# Engineering an antibody Fv against an Enterobacteriaceae DNA-binding protein

The target was a DNA-binding protein from Enterobacteriaceae: MNTQLTISEESLLAIYPYRDNKGRHILEESIEDYAERTNQTIRAVQGQADRGTLPVIQTGRYGKRKINLYAIFLQTIIHAEKYVLMTK

Starting Fv, with each chain numbered sequentially: VH: EVQLVESGGGLVQPGGSLRLSCAASGFTSINKKIHWVRQAPGKGLEWVASINMNFGTTSYADSVKGRFTISADTSKNTAYLQMNSLRAEDTAVYYCARTRFEVTLGRGVNYWFEYWGQGTLVTVSS VL: DIQMTQSPSSLSASVGDRVTITCRASQSISDNLAWYQQKPGKAPKLLIYSASTLASGVPSRFSGSRSGTDFTLTISSLQPEDFATYYCQQSYDYTVFTFGQGTKVEIK

Structure prediction before any mutation:
Amino acid sequence: MNTQLTISEESLLAIYPYRDNKGRHILEESIEDYAERTNQTIRAVQGQADRGTLPVIQTGRYGKRKINLYAIFLQTIIHAEKYVLMTK
Amino acid sequence: EVQLVESGGGLVQPGGSLRLSCAASGFTSINKKIHWVRQAPGKGLEWVASINMNFGTTSYADSVKGRFTISADTSKNTAYLQMNSLRAEDTAVYYCARTRFEVTLGRGVNYWFEYWGQGTLVTVSS
Amino acid sequence: DIQMTQSPSSLSASVGDRVTITCRASQSISDNLAWYQQKPGKAPKLLIYSASTLASGVPSRFSGSRSGTDFTLTISSLQPEDFATYYCQQSYDYTVFTFGQGTKVEIK
Repeated sequence: MNTQLTISEESLLAIYPYRDNKGRHILEESIEDYAERTNQTIRAVQGQADRGTLPVIQTGRYGKRKINLYAIFLQTIIHAEKYVLMTK
Repeated sequence: EVQLVESGGGLVQPGGSLRLSCAASGFTSINKKIHWVRQAPGKGLEWVASINMNFGTTSYADSVKGRFTISADTSKNTAYLQMNSLRAEDTAVYYCARTRFEVTLGRGVNYWFEYWGQGTLVTVSS
Repeated sequence: DIQMTQSPSSLSASVGDRVTITCRASQSISDNLAWYQQKPGKAPKLLIYSASTLASGVPSRFSGSRSGTDFTLTISSLQPEDFATYYCQQSYDYTVFTFGQGTKVEIK
């Protein structure tokens, strides 16, 4: 029928990469921590969030923005077919 | 494993308020969404509100915006539906429900309501 | 909001009949469509997700398909336990879910 790959919730949970030092899943991260971890300036990360190329969570109009690591992970998985088709 | 138990239904007058609770178990770290779906007597299903307990983000059907508020106590794995300014058309069985999902490469995410509570009846009548 | 128009509103059929229920979306929703069965006094039960994937424990006589914005639930050989109301539901807008109006299936 369809040749496209489908990945279950359980499989996604098993391969989820973002974890704290006790191995627990982390779904969000401060802009400051994300910048440090990815070796970027805070301004660069803020710019990516402002342009919409880096997904963020903001609860309420005045809430502090945080990086949505879960969304980054899902986008990576969704785009994996494109990447696989382009490699040998 | 996954369990959903609604409570807090009852009889209330128009203009009144009522708070429903949904006690849930069996969450994974990446899927902590709880939904309310209602069904008026003899009518179809209507999604009402959702909360993602991971982020505190919420969404509402137009029919309840401004009147209903969904919230959660993550330490108790419990969601709440605060219903204000109740109207006769809000009379329904209110189900707590949870989605599951899968990702299809090159397409996106598909959601479905796999888990349902048994419902709690809210009657809005003078 | 995405509207889901379900037809027919009701139907009667005999055991062994092939039954077809349709659901039309007001816009493209890809395969983001589920089918549910609900018996009187009970919560809905998932039958089909992602337009055509059979849920665990659901008999193989149930199947789902899509043609554009038209979705079909088929029961290949109706059984007495299939008396129920059936609903479709879209999740393309992952912040807003909508259900069809329902189709009541009655056994003659």

All structures and changes in binding were computational predictions, and none was confirmed by measurement.

## Mutant 1

In a word, the prediction for heavy-chain p.Ser29Glu/p.Arg100Phe/p.Thr104His was worse, by a wide margin. Ser29 had hydrogen-bonded to target His25, Arg100 had formed a salt bridge with target Glu10, and Thr104 had hydrogen-bonded to target Thr6. Phenylalanine could not supply that charge pairing, but the mutant had no reliable placement, and no single mutation could be blamed. The starting design remained the incumbent, the best so far.

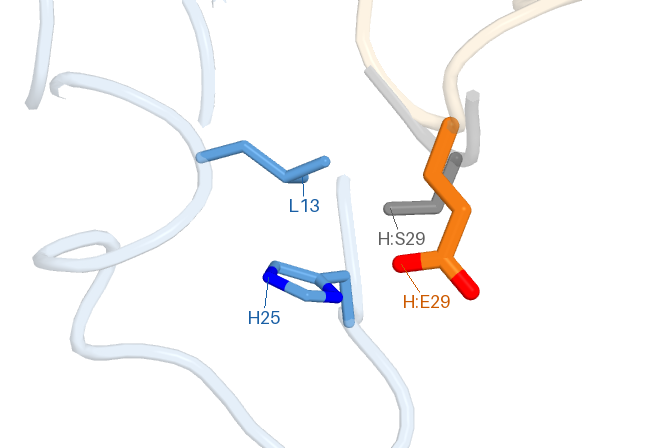
Heavy-chain p.Ser29Glu, with the old side chain gray, the new one orange, and target Leu13 and His25 blue. In every panel, a dashed line is a polar contact in that particular model; only those that persist from model to model count as bonds in the text.

## Mutant 2

Carrying heavy-chain p.Phe101Met, the modelled complex appeared more stable than the incumbent. In CDR-H3, Phe101 had packed against target Glu9 and Leu12, its backbone hydrogen-bonding to Glu9. Met101 gave up Leu12 but kept the Glu9 contacts and added a backbone-to-backbone hydrogen bond there. Heavy-chain Thr28 and Ile30 also gained contact with Glu9, suggesting that the flexible side chain let the loops settle around it. The mutation was carried forward.

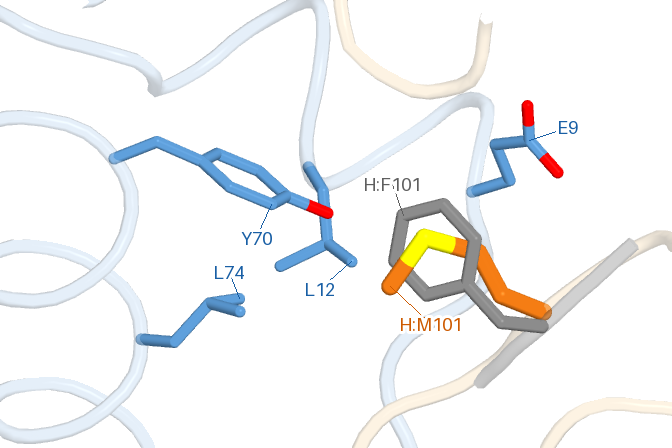
Heavy-chain p.Phe101Met with target Glu9, Leu12, Tyr70 and Leu74.

## Mutant 3

With heavy-chain p.Ile30Val introduced, the predicted verdict for binding was impairment. In CDR-H1, Ile30 had rested against target Glu9, Leu12, Leu13 and Tyr70, whereas valine retained only Leu13 and Tyr70. Shorter by a carbon, it probably filled this largely hydrophobic patch less well.

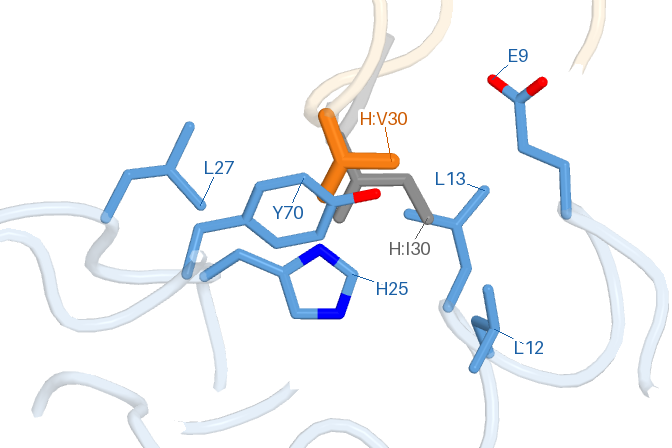
Heavy-chain p.Ile30Val with target Glu9, Leu12, Leu13 and Tyr70.

## Mutant 4

Set against the incumbent, heavy-chain p.Leu105Glu was predicted to underperform badly. Leu105 in CDR-H3 had paired its backbone with target Leu5 and nestled among target Leu5, Ile7, Ile77, Ala80 and Glu81. No dependable complex emerged for the mutant. A carboxylate was probably ill suited to these mostly nonpolar neighbours and may have been repelled by Glu81.

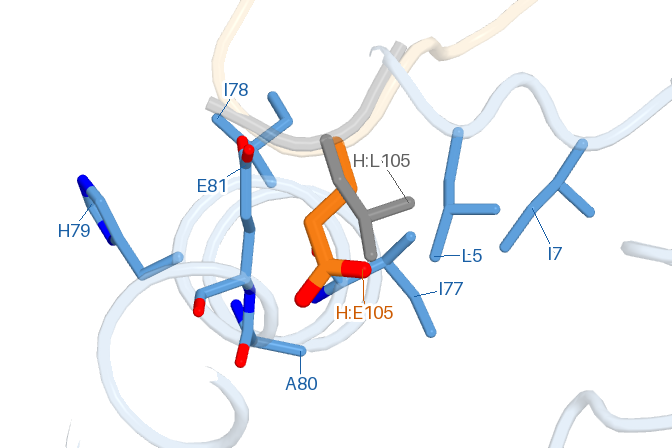
Heavy-chain p.Leu105Glu, overlaid on the incumbent's pose, with target Leu5, Ile7, Ile77 and Glu81.

## Mutant 5

On evaluation, heavy-chain p.Asn31Arg was predicted to bind more weakly than the incumbent. Arginine replaced a hydrogen bond to target Glu9 with a salt bridge and reached target Tyr70. However, heavy-chain Thr28 lost its contacts with target Glu9 and Leu13, and heavy-chain Ser29 lost its hydrogen bond to target His25. Accommodating the long side chain apparently cost CDR-H1 more than the charge pair returned.

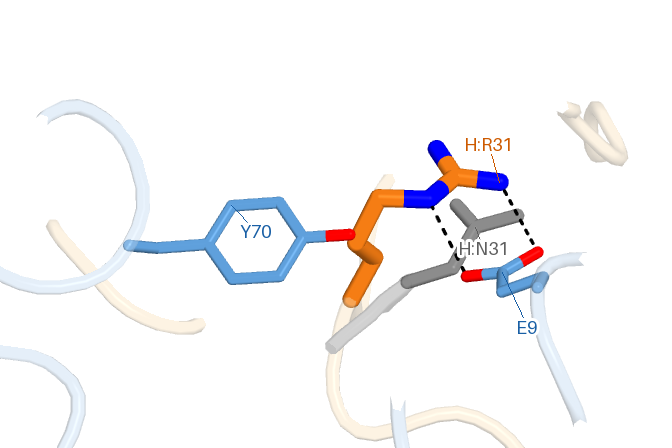
Heavy-chain p.Asn31Arg with target Glu9 and Tyr70.

## Mutant 6

Predicted affinity after heavy-chain p.Ser29Arg stood below that of the incumbent. Serine had both hydrogen-bonded to target His25 and packed against it, while arginine made only a hydrogen bond to its backbone. A small polar group seemed to fit more snugly beside the histidine.

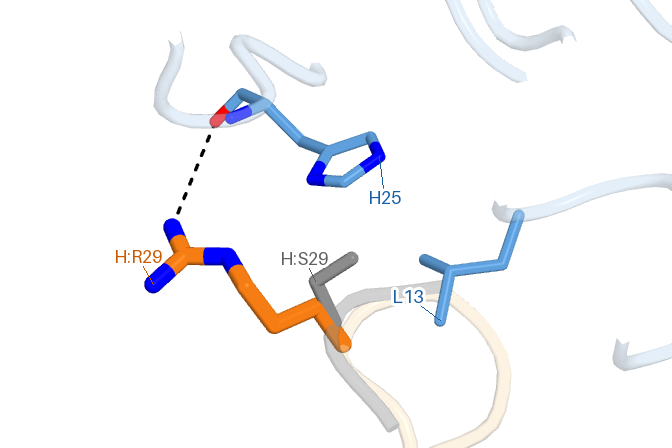
Heavy-chain p.Ser29Arg with target Leu13 and His25.

## Mutant 7

Summed up briefly, the prediction for heavy-chain p.Ile30Gln/p.Met101Leu/p.Val109Leu was far worse. Ile30 had covered target Leu12, Leu13 and Tyr70, Met101 had held target Glu9, and Val109 had only grazed target Leu74 and Ile78. A polar glutamine on the hydrophobic patch was a plausible liability, but the mutant could not be positioned with confidence, and the mutations were not tested separately.

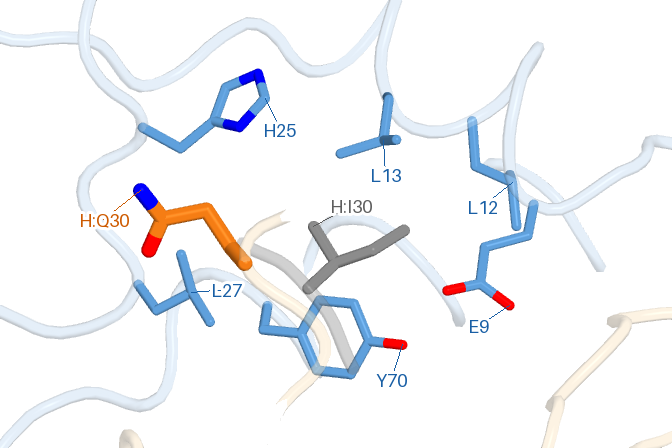
Heavy-chain p.Ile30Gln, overlaid on the incumbent's pose, with target Leu12, Leu13 and Tyr70.

## Mutant 8

Carrying heavy-chain p.Phe55Arg/p.Thr57Ser/p.Met101Asp, the modelled complex appeared far less stable than the incumbent, and its geometry was uncertain. In CDR-H2, Phe55 had lain against target Leu27, Glu28, Ile57 and Tyr70, while heavy-chain Thr57 had merely brushed target Ile57. Losing the aromatic ring could have hurt, as could placing the negative charge of heavy-chain Asp101 beside target Glu9.

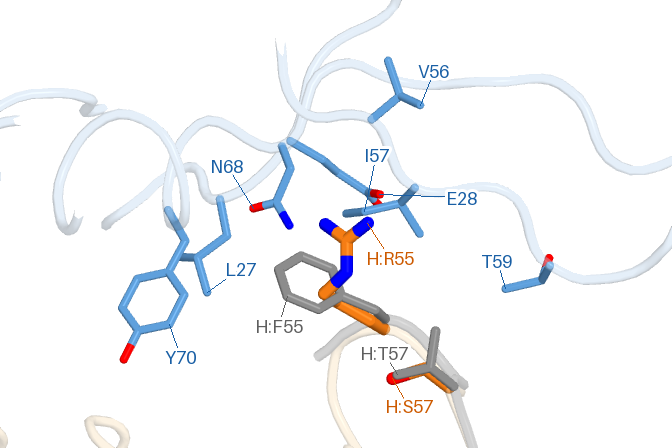
Heavy-chain p.Phe55Arg/p.Thr57Ser, overlaid on the incumbent's pose, with target Leu27, Glu28 and Ile57.

## Mutant 9

With heavy-chain p.Ile30Leu/p.Leu105Ile and light-chain p.Phe97Trp introduced, the predicted verdict for binding was improvement. Leu30 kept target Leu13 and Tyr70 and exchanged Glu9 and Leu12 for Tyr16, His25 and Leu27, while heavy-chain Met101 picked up target Leu12. Ile105 preserved its predecessor's contacts except target Ile77, and light-chain position 97 made no lasting contact before or after. Leucine's different branching may have suited position 30, although its contribution was not isolated. All three mutations were carried forward.

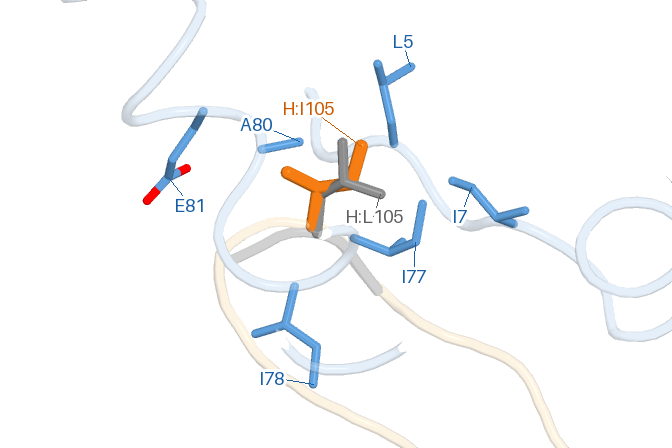
Heavy-chain p.Leu105Ile with target Leu5, Ile7, Ala80 and Glu81.

## Mutant 10

The heavy-chain set p.Leu30Ile/p.Asn54Phe/p.Thr99Ile was predicted to underperform the incumbent. Back as isoleucine, position 30 lost target Tyr16, His25 and Leu27. Phe54 met target Leu27 just as asparagine had, and Ile99 lost a marginal contact with target Glu9. This was consistent with a preference for leucine at position 30, without proving it.

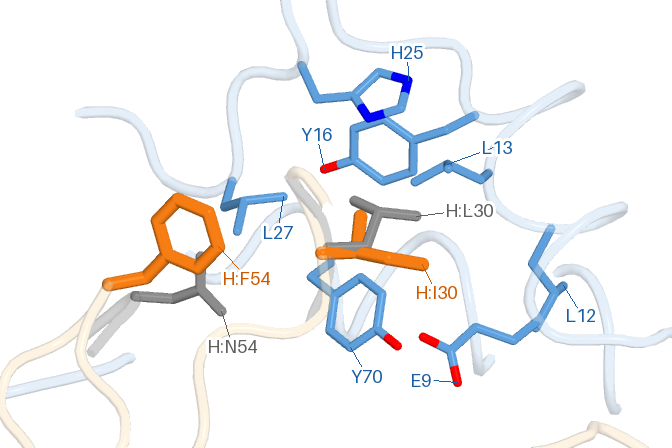
Heavy-chain p.Leu30Ile/p.Asn54Phe with target Leu13, Tyr16, His25, Leu27 and Tyr70.

## Mutant 11

When evaluated, heavy-chain p.Ser29Phe/p.Phe55Leu/p.Thr104Asn was expected to bind more weakly than the incumbent. Phe29 packed against target Leu13, Tyr16 and His25 but lacked serine's hydrogen bond, and heavy-chain Leu30 shifted from target His25 and Leu27 to Leu12. Where Phe55 had covered target Leu27, Glu28, Ile57 and Asn68, leucine scarcely reached Ile57 and Asn68. Asn104 also lost the hydrogen bond to target Thr6. Together, the losses presumably outweighed the new contacts.

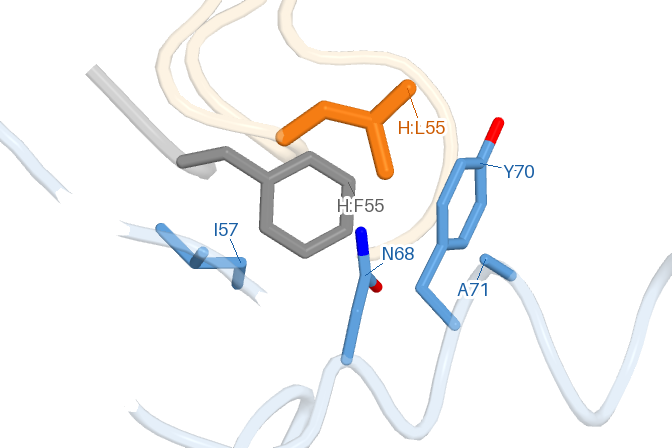
Heavy-chain p.Phe55Leu, with the incumbent overlaid on the mutant's pose, near target Ile57 and Asn68.

## Mutant 12

Computed affinity after heavy-chain p.Phe55Val/p.Met101Lys/p.Gly106Tyr stood far below that of the incumbent. Valine removed the ring that had covered target Leu27 and Ile57, lysine put a charge where methionine had met target Glu9 and Leu12, and tyrosine replaced a glycine whose backbone bonded to target Ile78. Without a trustworthy bound structure, the cause remained unresolved.

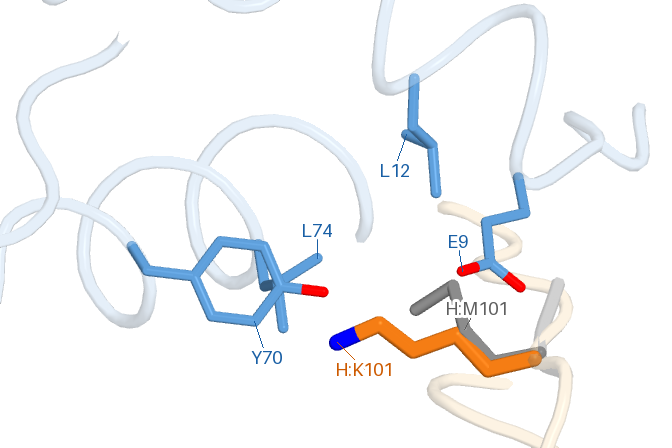
Heavy-chain p.Met101Lys, overlaid on the incumbent's pose, with target Glu9 and Leu12.

## Mutant 13

In a word, the prediction for heavy-chain p.Thr104Val/p.Gly106Leu/p.Arg107His was neutral. Val104 traded the hydrogen bond to target Thr6 for packing, and His107 stayed against target Gln4 without arginine's hydrogen bond. Leu106 kept the backbone bond to target Ile78, so glycine was not essential in this combination. This stretch of CDR-H3 seemed able to spare its side-chain hydrogen bonds. The incumbent was retained.

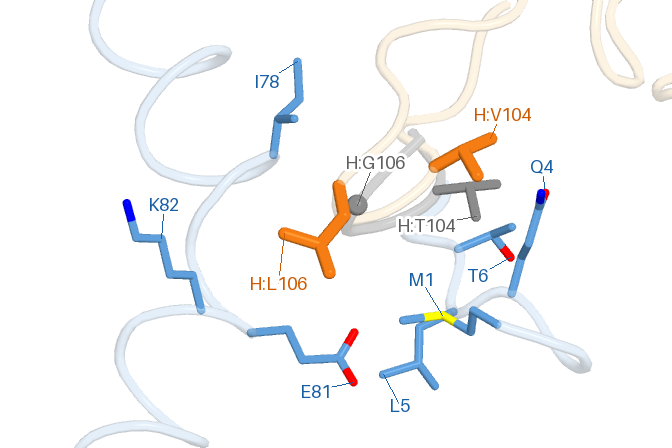
Heavy-chain p.Thr104Val/p.Gly106Leu with target Gln4, Thr6 and Ile78.

## Mutant 14

Carrying heavy-chain p.Leu30Arg/p.Asn31Lys/p.Gly106Ala, the predicted complex appeared much less stable than the incumbent and had no well-defined arrangement. Arginine brought a charge to the position that had covered target Leu13, Tyr16, Leu27 and Tyr70, and lysine replaced the asparagine bonded to target Glu9. Since position 106 had accepted leucine, the CDR-H1 mutations were the likelier causes.

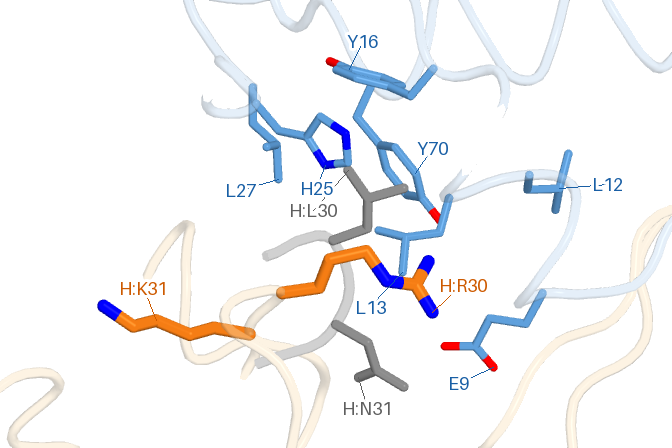
Heavy-chain p.Leu30Arg/p.Asn31Lys, overlaid on the incumbent's pose, with target Glu9, Leu13 and Tyr70.

## Mutant 15

Once heavy-chain p.Leu30Asn/p.Asn31Asp/p.Gly106Ser was introduced, the computed verdict for binding was severe impairment. No convincing bound structure was found, leaving only the old contacts as a guide. Asn30 was probably too polar to replace leucine against target Leu13 and Leu27, and Asp31 may have repelled target Glu9. Any contribution from Ser106 could not be separated.

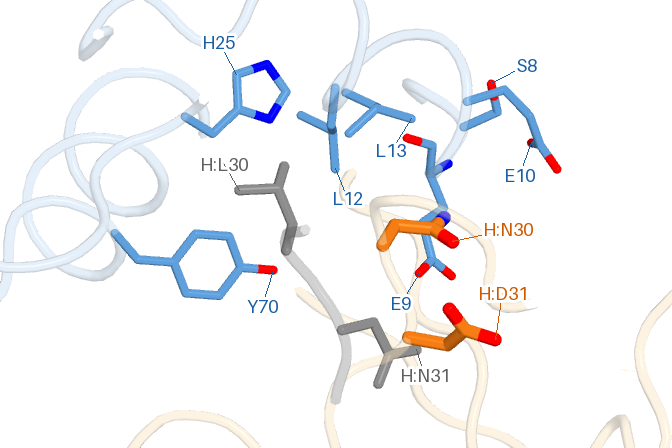
Heavy-chain p.Leu30Asn/p.Asn31Asp, overlaid on the incumbent's pose, with target Glu9, Leu13 and Tyr70.

## Mutant 16

Heavy-chain p.Thr104Ile/p.Glu114Ala with light-chain p.Thr53Ser was predicted to outperform the incumbent. Ile104 stayed against target Gln4 but lost the hydrogen bond to target Thr6, and neither of the other positions contacted the target consistently before or after. Heavy-chain Leu30 and Ile105 lost target His25 and Ala80, respectively, and heavy-chain Met101 lost its backbone-to-backbone bond with target Glu9. The contacts therefore did not explain the gain. All three mutations were kept.

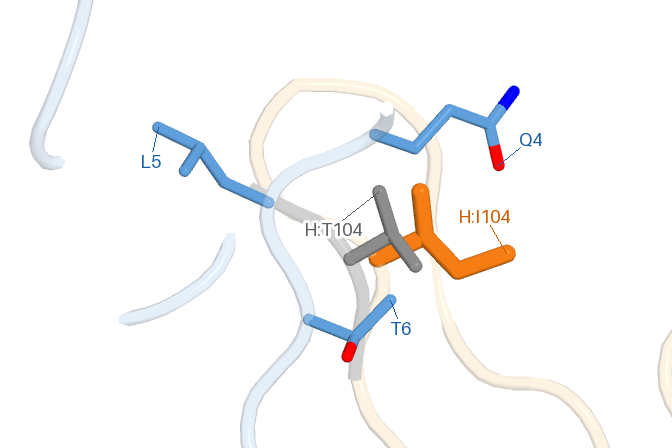
Heavy-chain p.Thr104Ile with target Gln4, Leu5 and Thr6.

## The resulting design

Mutant 16 was the best design overall: VH: EVQLVESGGGLVQPGGSLRLSCAASGFTSLNKKIHWVRQAPGKGLEWVASINMNFGTTSYADSVKGRFTISADTSKNTAYLQMNSLRAEDTAVYYCARTRMEVIIGRGVNYWFAYWGQGTLVTVSS VL: DIQMTQSPSSLSASVGDRVTITCRASQSISDNLAWYQQKPGKAPKLLIYSASSLASGVPSRFSGSRSGTDFTLTISSLQPEDFATYYCQQSYDYTVWTFGQGTKVEIK

It carried heavy-chain p.Ile30Leu/p.Phe101Met/p.Thr104Ile/p.Leu105Ile/p.Glu114Ala and light-chain p.Thr53Ser/p.Phe97Trp. Its predicted binding was far better than that of the starting design, and its interface was modelled with moderate confidence.

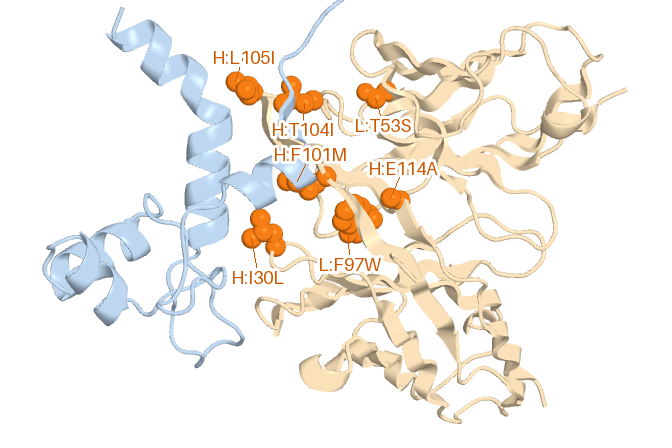
The final complex, with the target pale blue, the binder pale orange, and side chains that differ from the start as orange spheres.

## What the target wanted from a binder

The predictions favored an interface carried by the heavy chain. In CDR-H3, the backbones of Val103, Ile105 and Gly106 hydrogen-bonded to target Ile7, Leu5 and Ile78, respectively. Aliphatic side chains at positions 103 and 105 covered the nonpolar surface between the target's strand and helices. Methionine was preferred to phenylalanine at position 101, the only gain traced to a single mutation. Position 104 accepted threonine, valine or isoleucine, all β-branched, in the combinations tested.

In the other heavy-chain loops, the favored designs placed Leu30 against target Leu13, Tyr16, Leu27 and Tyr70, and the aromatic Phe55 against target Leu27 and Ile57. They kept small polar side chains at Ser29 and Asn31 for target His25 and Glu9, and a positive charge at Arg100 for target Glu10, although positions 55 and 100 were never varied alone.

The clearest heavy-chain choices to avoid were glutamate at 105, valine at 30, and arginine at 29 or 31, even where it made a salt bridge. On the weaker evidence of combined mutations, the predictions also disfavored polar or charged residues at 30, charges at 101, and loss of the ring at 55.